Client: The target is a nitroreductase from Oscillospiraceae: MDVIGAMKARRSVRSYLPRKVEQEKLNAVLEAVRLTPSRHNDQNIRVIVVRDSALKQQIRQQAETQPMVEEADVLLVFCATDRTDFVMPCGQYGYVVDMSLATGFALLEAAEQGLDTCIICAFREDAVKDLLHVPASARVVSMVALGYGADNSPRKKKRIWKKSSAMTGFKGGNKNGSFR

The starting nanobody, numbered sequentially, is: EVQLVESGGGVVQPGGSLRLSCAASGFTVGLFSMYWYRQAAGIERELIASILFDGEISYVDSVKGRFTISRDNSENTMYLQMNSLRAEDTGLYYCAKALADWFGDGDFGGRVLLVWGQGTLVTVSS

The predicted pose of the binder on its target:
């Protein structure tokens, strides 16, 4: 499968079969995370792999998050373990950019492996950190449910980008603060 | 329910061999990182061997070449083959299962989320 094929195949799956993820497939997803570009090549990215059913249930309940956290065979918890107070010149936290890339690489490799995923960004971070003993200085940026989906719902269509029409009188000139 | 039951301990002479078993229930052995620890009297538990969720095996220097960790998914059991036993190998041997695994480069810290067995006693004496 090529890269754009994996992007087309990936969708957010919220219901999972009890089927176990094969170790070789999990290893491939984790390798994709390892290959993620990061600022200064510092490798501040850590992933906690949670397969224990009781621990996933505690995360779902105490972090006040969704049922697929406990239904999927694997929960991947993306942690930034260093430099979480670094603000880039553009004004954004650097770890958020790095972790978002890592999460995206995991979603695409999972699709290549024939696995289903759902990214989870709505959770109580303090509860996840307490349950997983994540150091106070680290951040939990996202989680990914990983498994074999039970959901037969069609993939939602993406918006088709529309070309801008030329506006009468607004082509090729300067605008406030910039020129093209 | 997750359970770990160690067996195979006993009394053995120096230079002898024992094979420890850790029978698991409530989970599939091959899907989790698992460990052997030992505890001599008056000392904290010491990690001695590991087999990680991805299959990587490690040993502490004092047992390298003498002990072999393995697992058998069909029996859902982890093993520790102990050869060339010494008096200093005497202690209570525990198996442990990880509840979560950290993945990434570098040393981040020890494994803090473990489920333990009850232990099996190994005595090496003349």
């Amino acid at each position: 499968m090529d890269v754009i094929g994996a992007m087309k195949a990936r969708r957010s799956v919220r219901s999972y079969l009890p089927r176990k993820v094969e170790q070789e497939k999990l290893n491939a997803v984790l390798e994709a995370v390892r290959l993620t570009p990061s600022r200064h090549n510092d490798q501040n990215i850590r992933v906690i792999v949670v397969r224990d059913s009781a621990l996933k249930q505690q995360i779902r309940q105490q972090a006040e998050t969704q049922p697929m956290v406990e239904e999927a065979d694997v929960l991947l918890v993306f942690c930034a373990t260093d430099r979480t107070d670094f603000v880039m010149p553009c004004g954004q936290y650097g770890y958020v950019v790095d972790m978002s890339l890592a999460t995206g690489f995991a979603l695409l490799e999972a699709a290549e492996q024939g696995l289903d995923t759902c990214i989870i960004c709505a959770f109580r971070e303090d509860a996840v950190k307490d349950l997983l003993h994540v150091p106070a200085s680290a951040r939990v940026v996202s989680m990914v449910a990983l498994g074999y989906g039970a959901d037969n719902s069609p993939r939602k269509k993406k918006r088709i980008w529309k070309k801008s029409s030329a506006m009468t009188g607004f082509k090729g000139g300067n605008k406030n603060g910039s020129f093209r | 329910e997750v359970q770990l039951v160690e067996s195979g301990g006993g009394v053995v002479q120096p230079g002898g061999s024992l094979r420890l078993s850790c029978a698991a229930s409530g989970f599939t052995v091959g899907l989790f990182s698992m460990y052997w620890y030992r505890q001599a009297a008056g000392i904290e538990r010491e990690l001695i061997a590991s087999i990680l969720f991805d299959g990587e095996i490690s040993y502490v220097d004092s047992v390298k070449g003498r002990f072999t960790i393995s697992r058998d998914n069909s029996e859902n059991t982890m093993y520790l083959q102990m050869n060339s036993l010494r008096a200093e190998d005497t202690g209570l041997y525990y198996c442990a299962k990880a509840l979560a695994d950290w993945f990434g480069d570098g040393d981040f810290g020890g494994r803090v989320l473990l489920v333990w067995g009850q232990g099996t006693l190994v005595t090496v004496s003349s």

Consultant: Every structure and binding outcome here is predicted rather than measured.

Client: The first mutant is L99Y/F103M, in CDR3. L99 rests on target D52, while F103 touches target L30 and pairs backbones with V47. Does it bind less well than the start?

Consultant: Yes, less well, by prediction. No reliable pose emerges, and neither mutation can be blamed alone. The start remains the current lead.

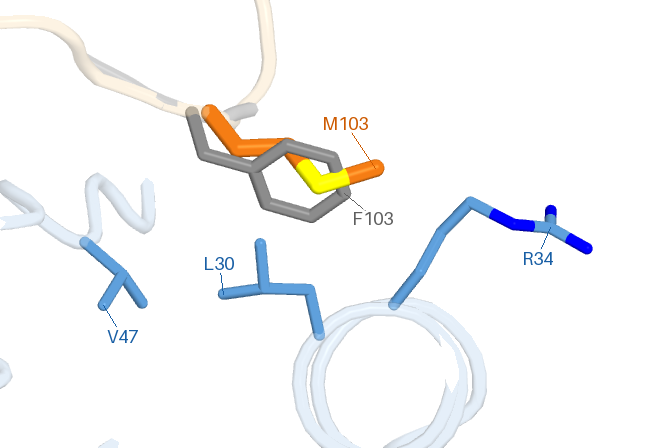
F103M near target L30, R34 and V47, with the old side chain gray, the new orange and the target blue. These views use one predicted model apiece and draw its polar contacts as dashes; the description keeps to bonds found in a majority of the models.

Client: Binder K97 forms a salt bridge with target D52, and L113 lies against target L132 and H133. How do you rate K97N/L113S?

Consultant: Harmful, the predictions say, and its placement is uncertain. Losing the charge pair, the hydrophobic contact or both could explain it.

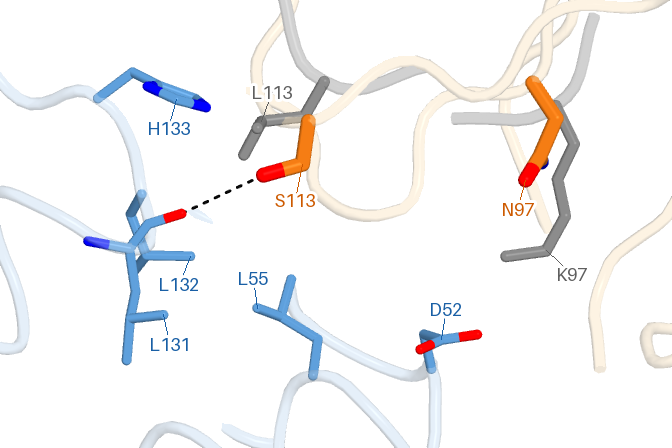
K97N/L113S near target D52, L132 and H133.

Client: Does L99R alone, at the contact with target D52, make a better or worse binder?

Consultant: Neither; predicted binding stays comparable, so it isn't kept. Arginine forms a salt bridge with target D52, touches L55 and hydrogen-bonds to Q58. Binder F32 loses its D52 contact, perhaps offsetting those gains.

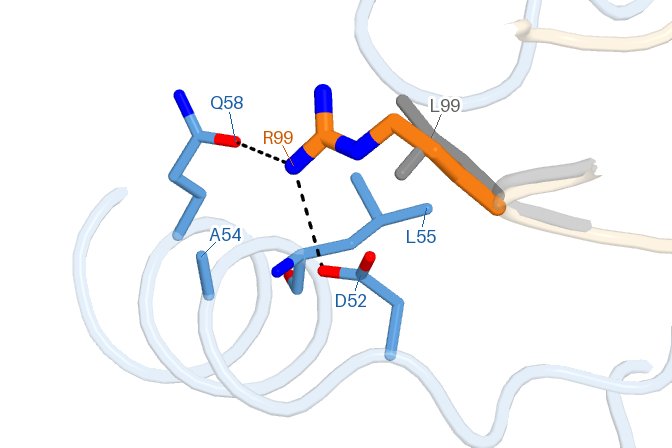
L99R beside target D52, L55 and Q58.

Client: F103I changes the residue meeting target L30 and V47. Does it weaken binding?

Consultant: No, it is predicted to bind better and becomes the current lead. Isoleucine keeps both interactions, while binder D105 gains contact with target Q43 and hydrogen bonds to the N44 and I45 backbones. A compact, branched hydrophobe may let the loop settle closer.

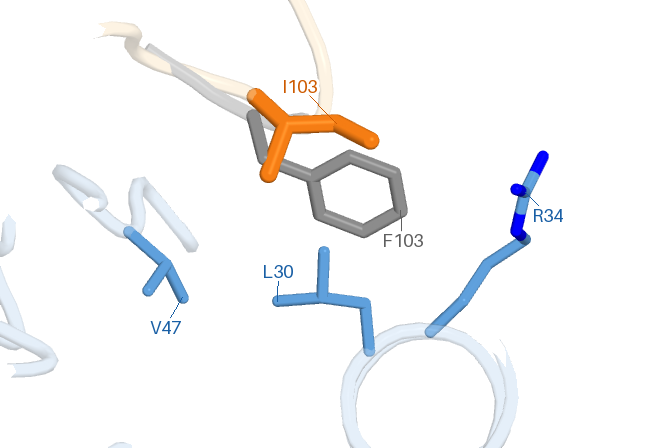
F103I beside target L30, R34 and V47.

Client: Binder D101 makes a backbone hydrogen bond with target V49. Rate D101E.

Consultant: Most likely neutral, as modelled, so D101 stays. Glutamate keeps that bond, which needs no particular side chain, and leans on V49. Binder F53 reaches target Q23, but D105 loses its recent gains.

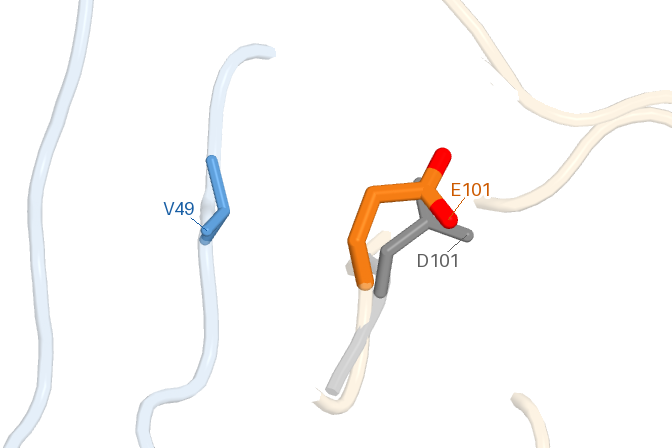
D101E beside target V49.

Client: Binder A100 only grazes target I48, V49, V50, L55 and L132. Is A100Y better or worse?

Consultant: Far worse in prediction, with no dependable pose. Alanine probably occupies a space too tight for a ring.

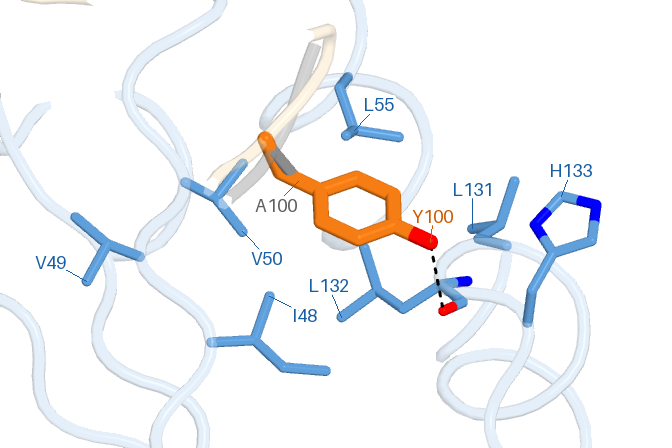
A100Y among target I48, V49, V50, L55 and L132.

Client: L99S shortens the side chain lying on target D52. Does it bind less well than the current lead?

Consultant: Yes, predicted binding is much poorer, and the pose is unresolved. Since arginine is tolerated, serine may simply offer too little packing surface.

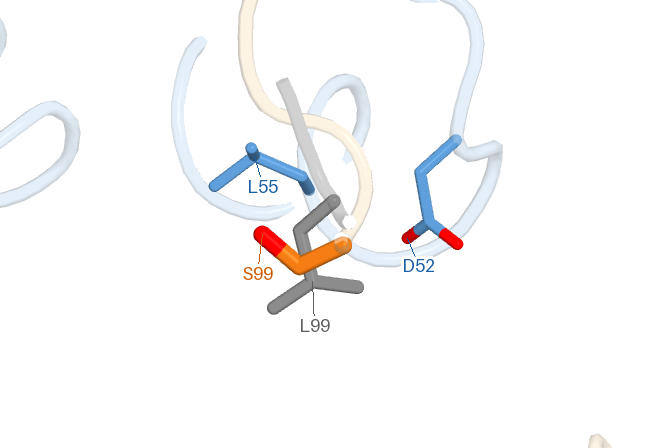
L99S, overlaid on the earlier pose, near target D52 and L55.

Client: How about F53A/L99A? F53, in CDR2, covers target L26 and L30, and L99 still meets target D52.

Consultant: Very harmful, by computation, leaving no trustworthy placement. That fits a need for some bulk at position 99, though this mutant doesn't separate the two mutations.

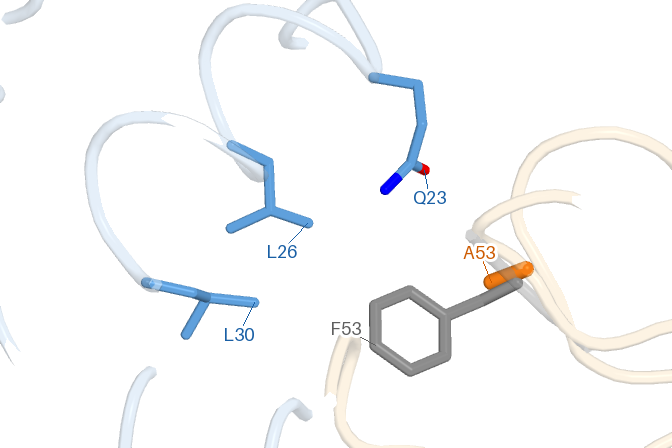
F53A, overlaid on the earlier pose, near target Q23, L26 and L30.

Client: F32, in CDR1, sits against target R51 and D52, and binder G104 skims target I45 and R46. Does F32L/G104R help or hurt?

Consultant: It is predicted to hurt badly, with no clear pose. Arginine might crowd the loop or repel target R46, and losing the aromatic ring could also matter.

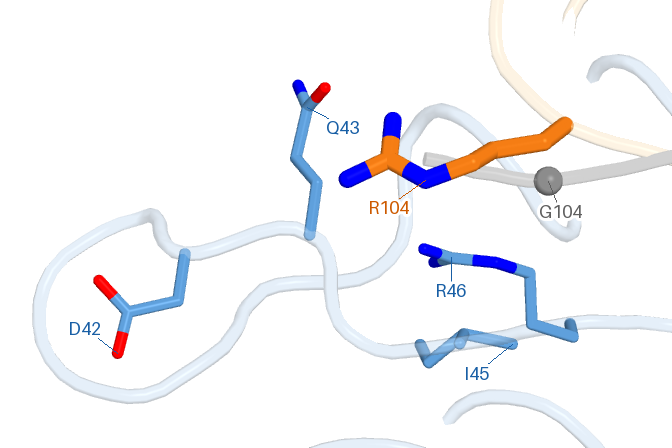
G104R near target D42, Q43, I45 and R46.

Client: Binder L31 touches target K20 and R51, while F108 lies across target R46, C79, T81, V134 and P135. Does L31K/F108E bind less well?

Consultant: Yes, far less well as modelled, and no convincing complex forms. Lysine would face two positive residues, and glutamate would put a charge on a partly hydrophobic patch. Either could be responsible.

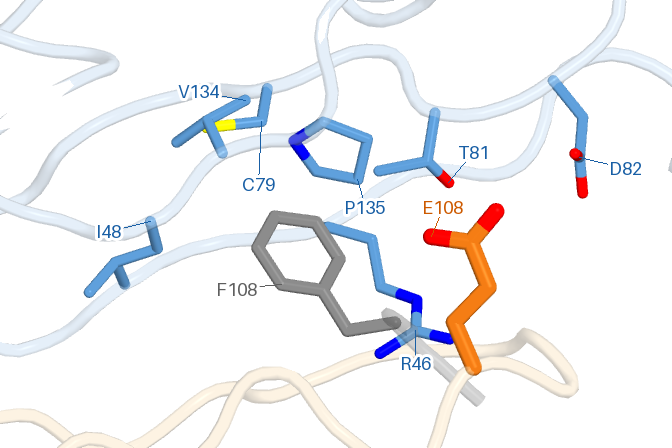
F108E near target R46, C79, T81, V134 and P135.

Client: Rate F32Y/R111K. Binder F32 contacts target R51 and D52, and R111 just brushes target H133.

Consultant: Strongly harmful, according to the prediction. Both mutations are conservative, and without a reliable pose the contacts don't explain the drop.

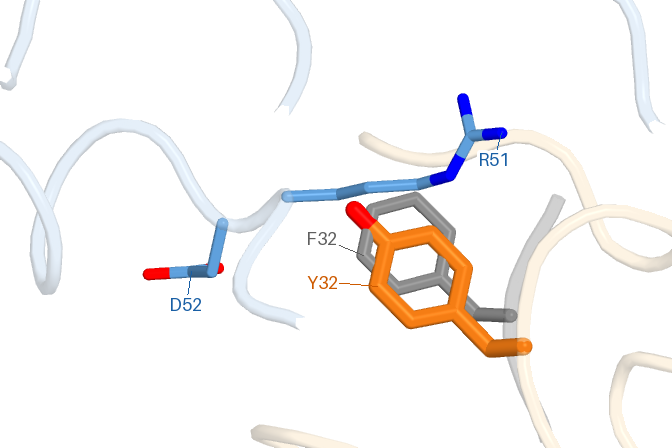
F32Y beside target R51 and D52.

Client: Binder T28 has no lasting target contact, and D107 hydrogen-bonds through its backbone to target R46. Is T28D/D107N better or worse?

Consultant: A better binder in prediction, and now the current lead. D28 makes no stable contact either, and N107 hardly reaches R46. Binder F53 gains target Q23, while D105 loses hydrogen bonds to the target's N44 and I45 backbones. None of this clearly explains the improvement.

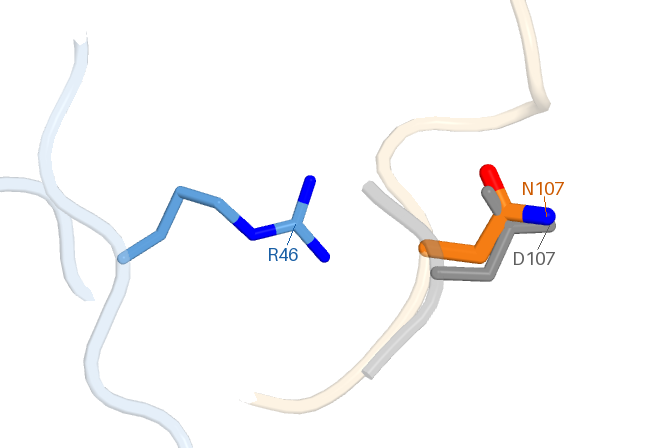
D107N beside target R46.

Client: Binder F53 now meets target Q23, L26 and L30, and F108 meets target R46, T81 and P135. Does F53Y/F108E weaken binding?

Consultant: Yes, it is expected to. Tyrosine keeps the same partners. Glutamate forms a salt bridge with target R46 but gives up the ring's packing and approaches the target's negative D82. That seems the likelier cost, even though binder R111 settles against target H133.

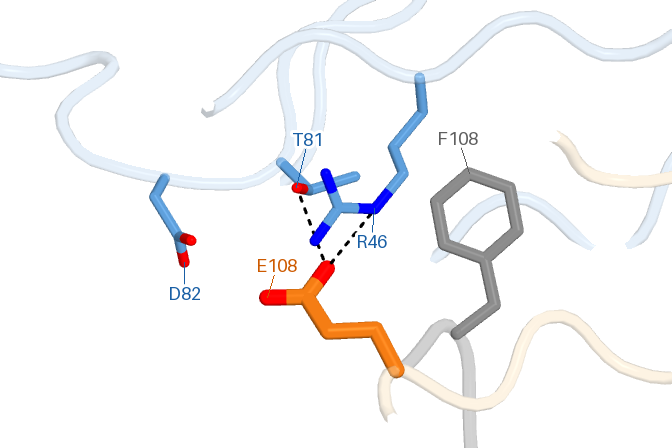
F108E near target R46, T81 and D82, with the old binder overlaid on the new pose.

Client: Binder W102 currently leans on target R46, as F108 does alongside its T81 and P135 contacts. How does W102Y/F108W rate?

Consultant: Beneficial, by prediction, so it becomes the current lead. Y102 rests on target I48 and hydrogen-bonds to the L132 backbone, while W108 covers target R46, I48, C79 and T81. The rearranged rings may fit this surface better, but neither earns the credit alone.

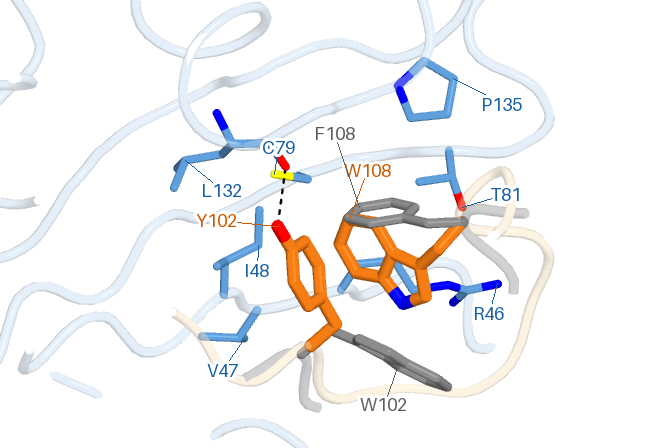
W102Y/F108W among target R46, I48, C79, T81 and L132.

Client: Binder A100 still lightly touches target I48, V49, V50, L55 and L132. Does A100L make a better or worse binder?

Consultant: A much worse one, as computed, with no settled pose. Leucine fails as tyrosine does, which suggests size is the problem.

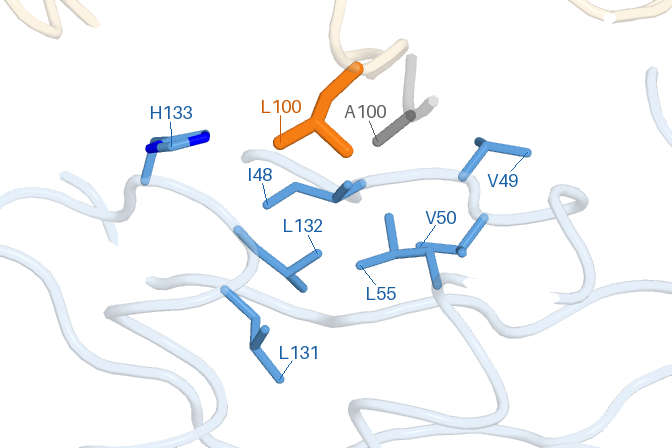
A100L among target I48, V49, V50, L55 and L132.

Client: Binder L99 contacts target D52, and the D105 backbone hydrogen-bonds to target R46. Does L99T/D105P bind less well?

Consultant: No, about as well in prediction, and the current lead stands. T99 retains the D52 contact, perhaps through the methyl group serine lacks, and P105 presses against R46. Binder W108 gains a hydrogen bond to the target V47 backbone, while I103 loses its packing there.

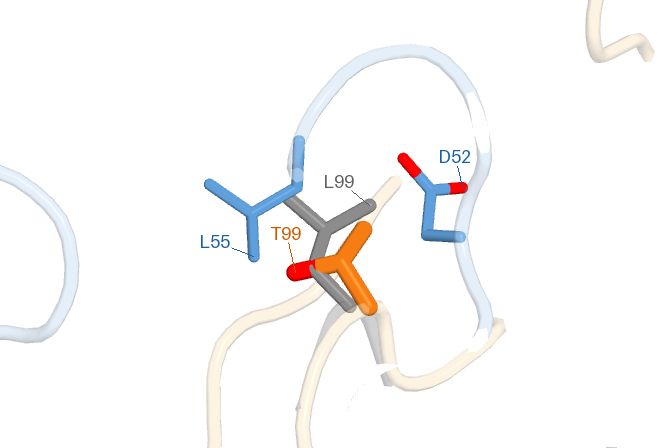
L99T beside target D52 and L55.

Client: Rate F53S, which removes the ring lying on target Q23, L26 and L30.

Consultant: Beneficial, as modelled, and it is kept. Serine only grazes Q23, and binder I103 loses packing against target V47. However, the binder's G104 backbone now bonds to target R46, and D105 regains target Q43 and its N44 hydrogen bond. Removing the ring may let CDR3 seat differently.

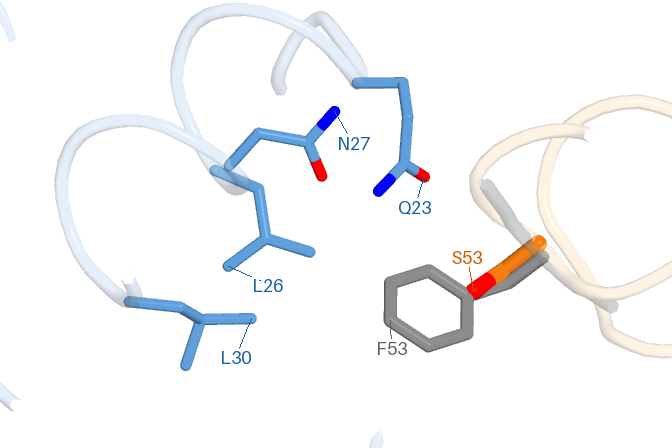
F53S near target Q23, L26, N27 and L30.

Client: Which design ranks best overall?

Consultant: The one carrying T28D/F53S/W102Y/F103I/D107N/F108W, predicted to bind far better than the start, with a confidently modelled interface: EVQLVESGGGVVQPGGSLRLSCAASGFDVGLFSMYWYRQAAGIERELIASILSDGEISYVDSVKGRFTISRDNSENTMYLQMNSLRAEDTGLYYCAKALADYIGDGNWGGRVLLVWGQGTLVTVSS

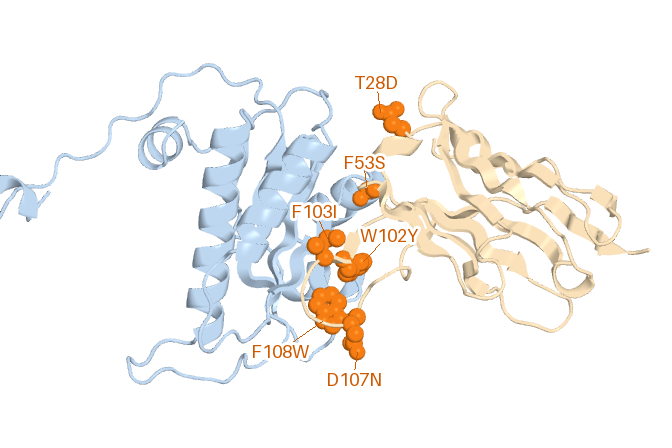
The final complex, with the target pale blue, the binder pale orange and side chains that differ from the start as orange spheres.

Client: What does this target want from a binder?

Consultant: The predictions favor a CDR3 running along the target strand from I45 to V49, pairing backbones through binder D101, I103 and D105. They prefer small alanine at 100, isoleucine over phenylalanine at 103, and the Y102 and W108 rings together around target I48.

Around target R51 and D52, they favor keeping binder L31, F32, positive K97 and a side chain larger than serine at 99. Binder V112 and L113 add hydrophobic contact at target H133. Support for L31, F32, K97 and L113 comes only from contacts and paired mutations. Position 53 needs no ring in the final design.

They argue against bulk at 100, serine at 99 and, less directly, negative charge at 108 or positive charge at 31 and 104. A new salt bridge alone is no assurance of better predicted binding.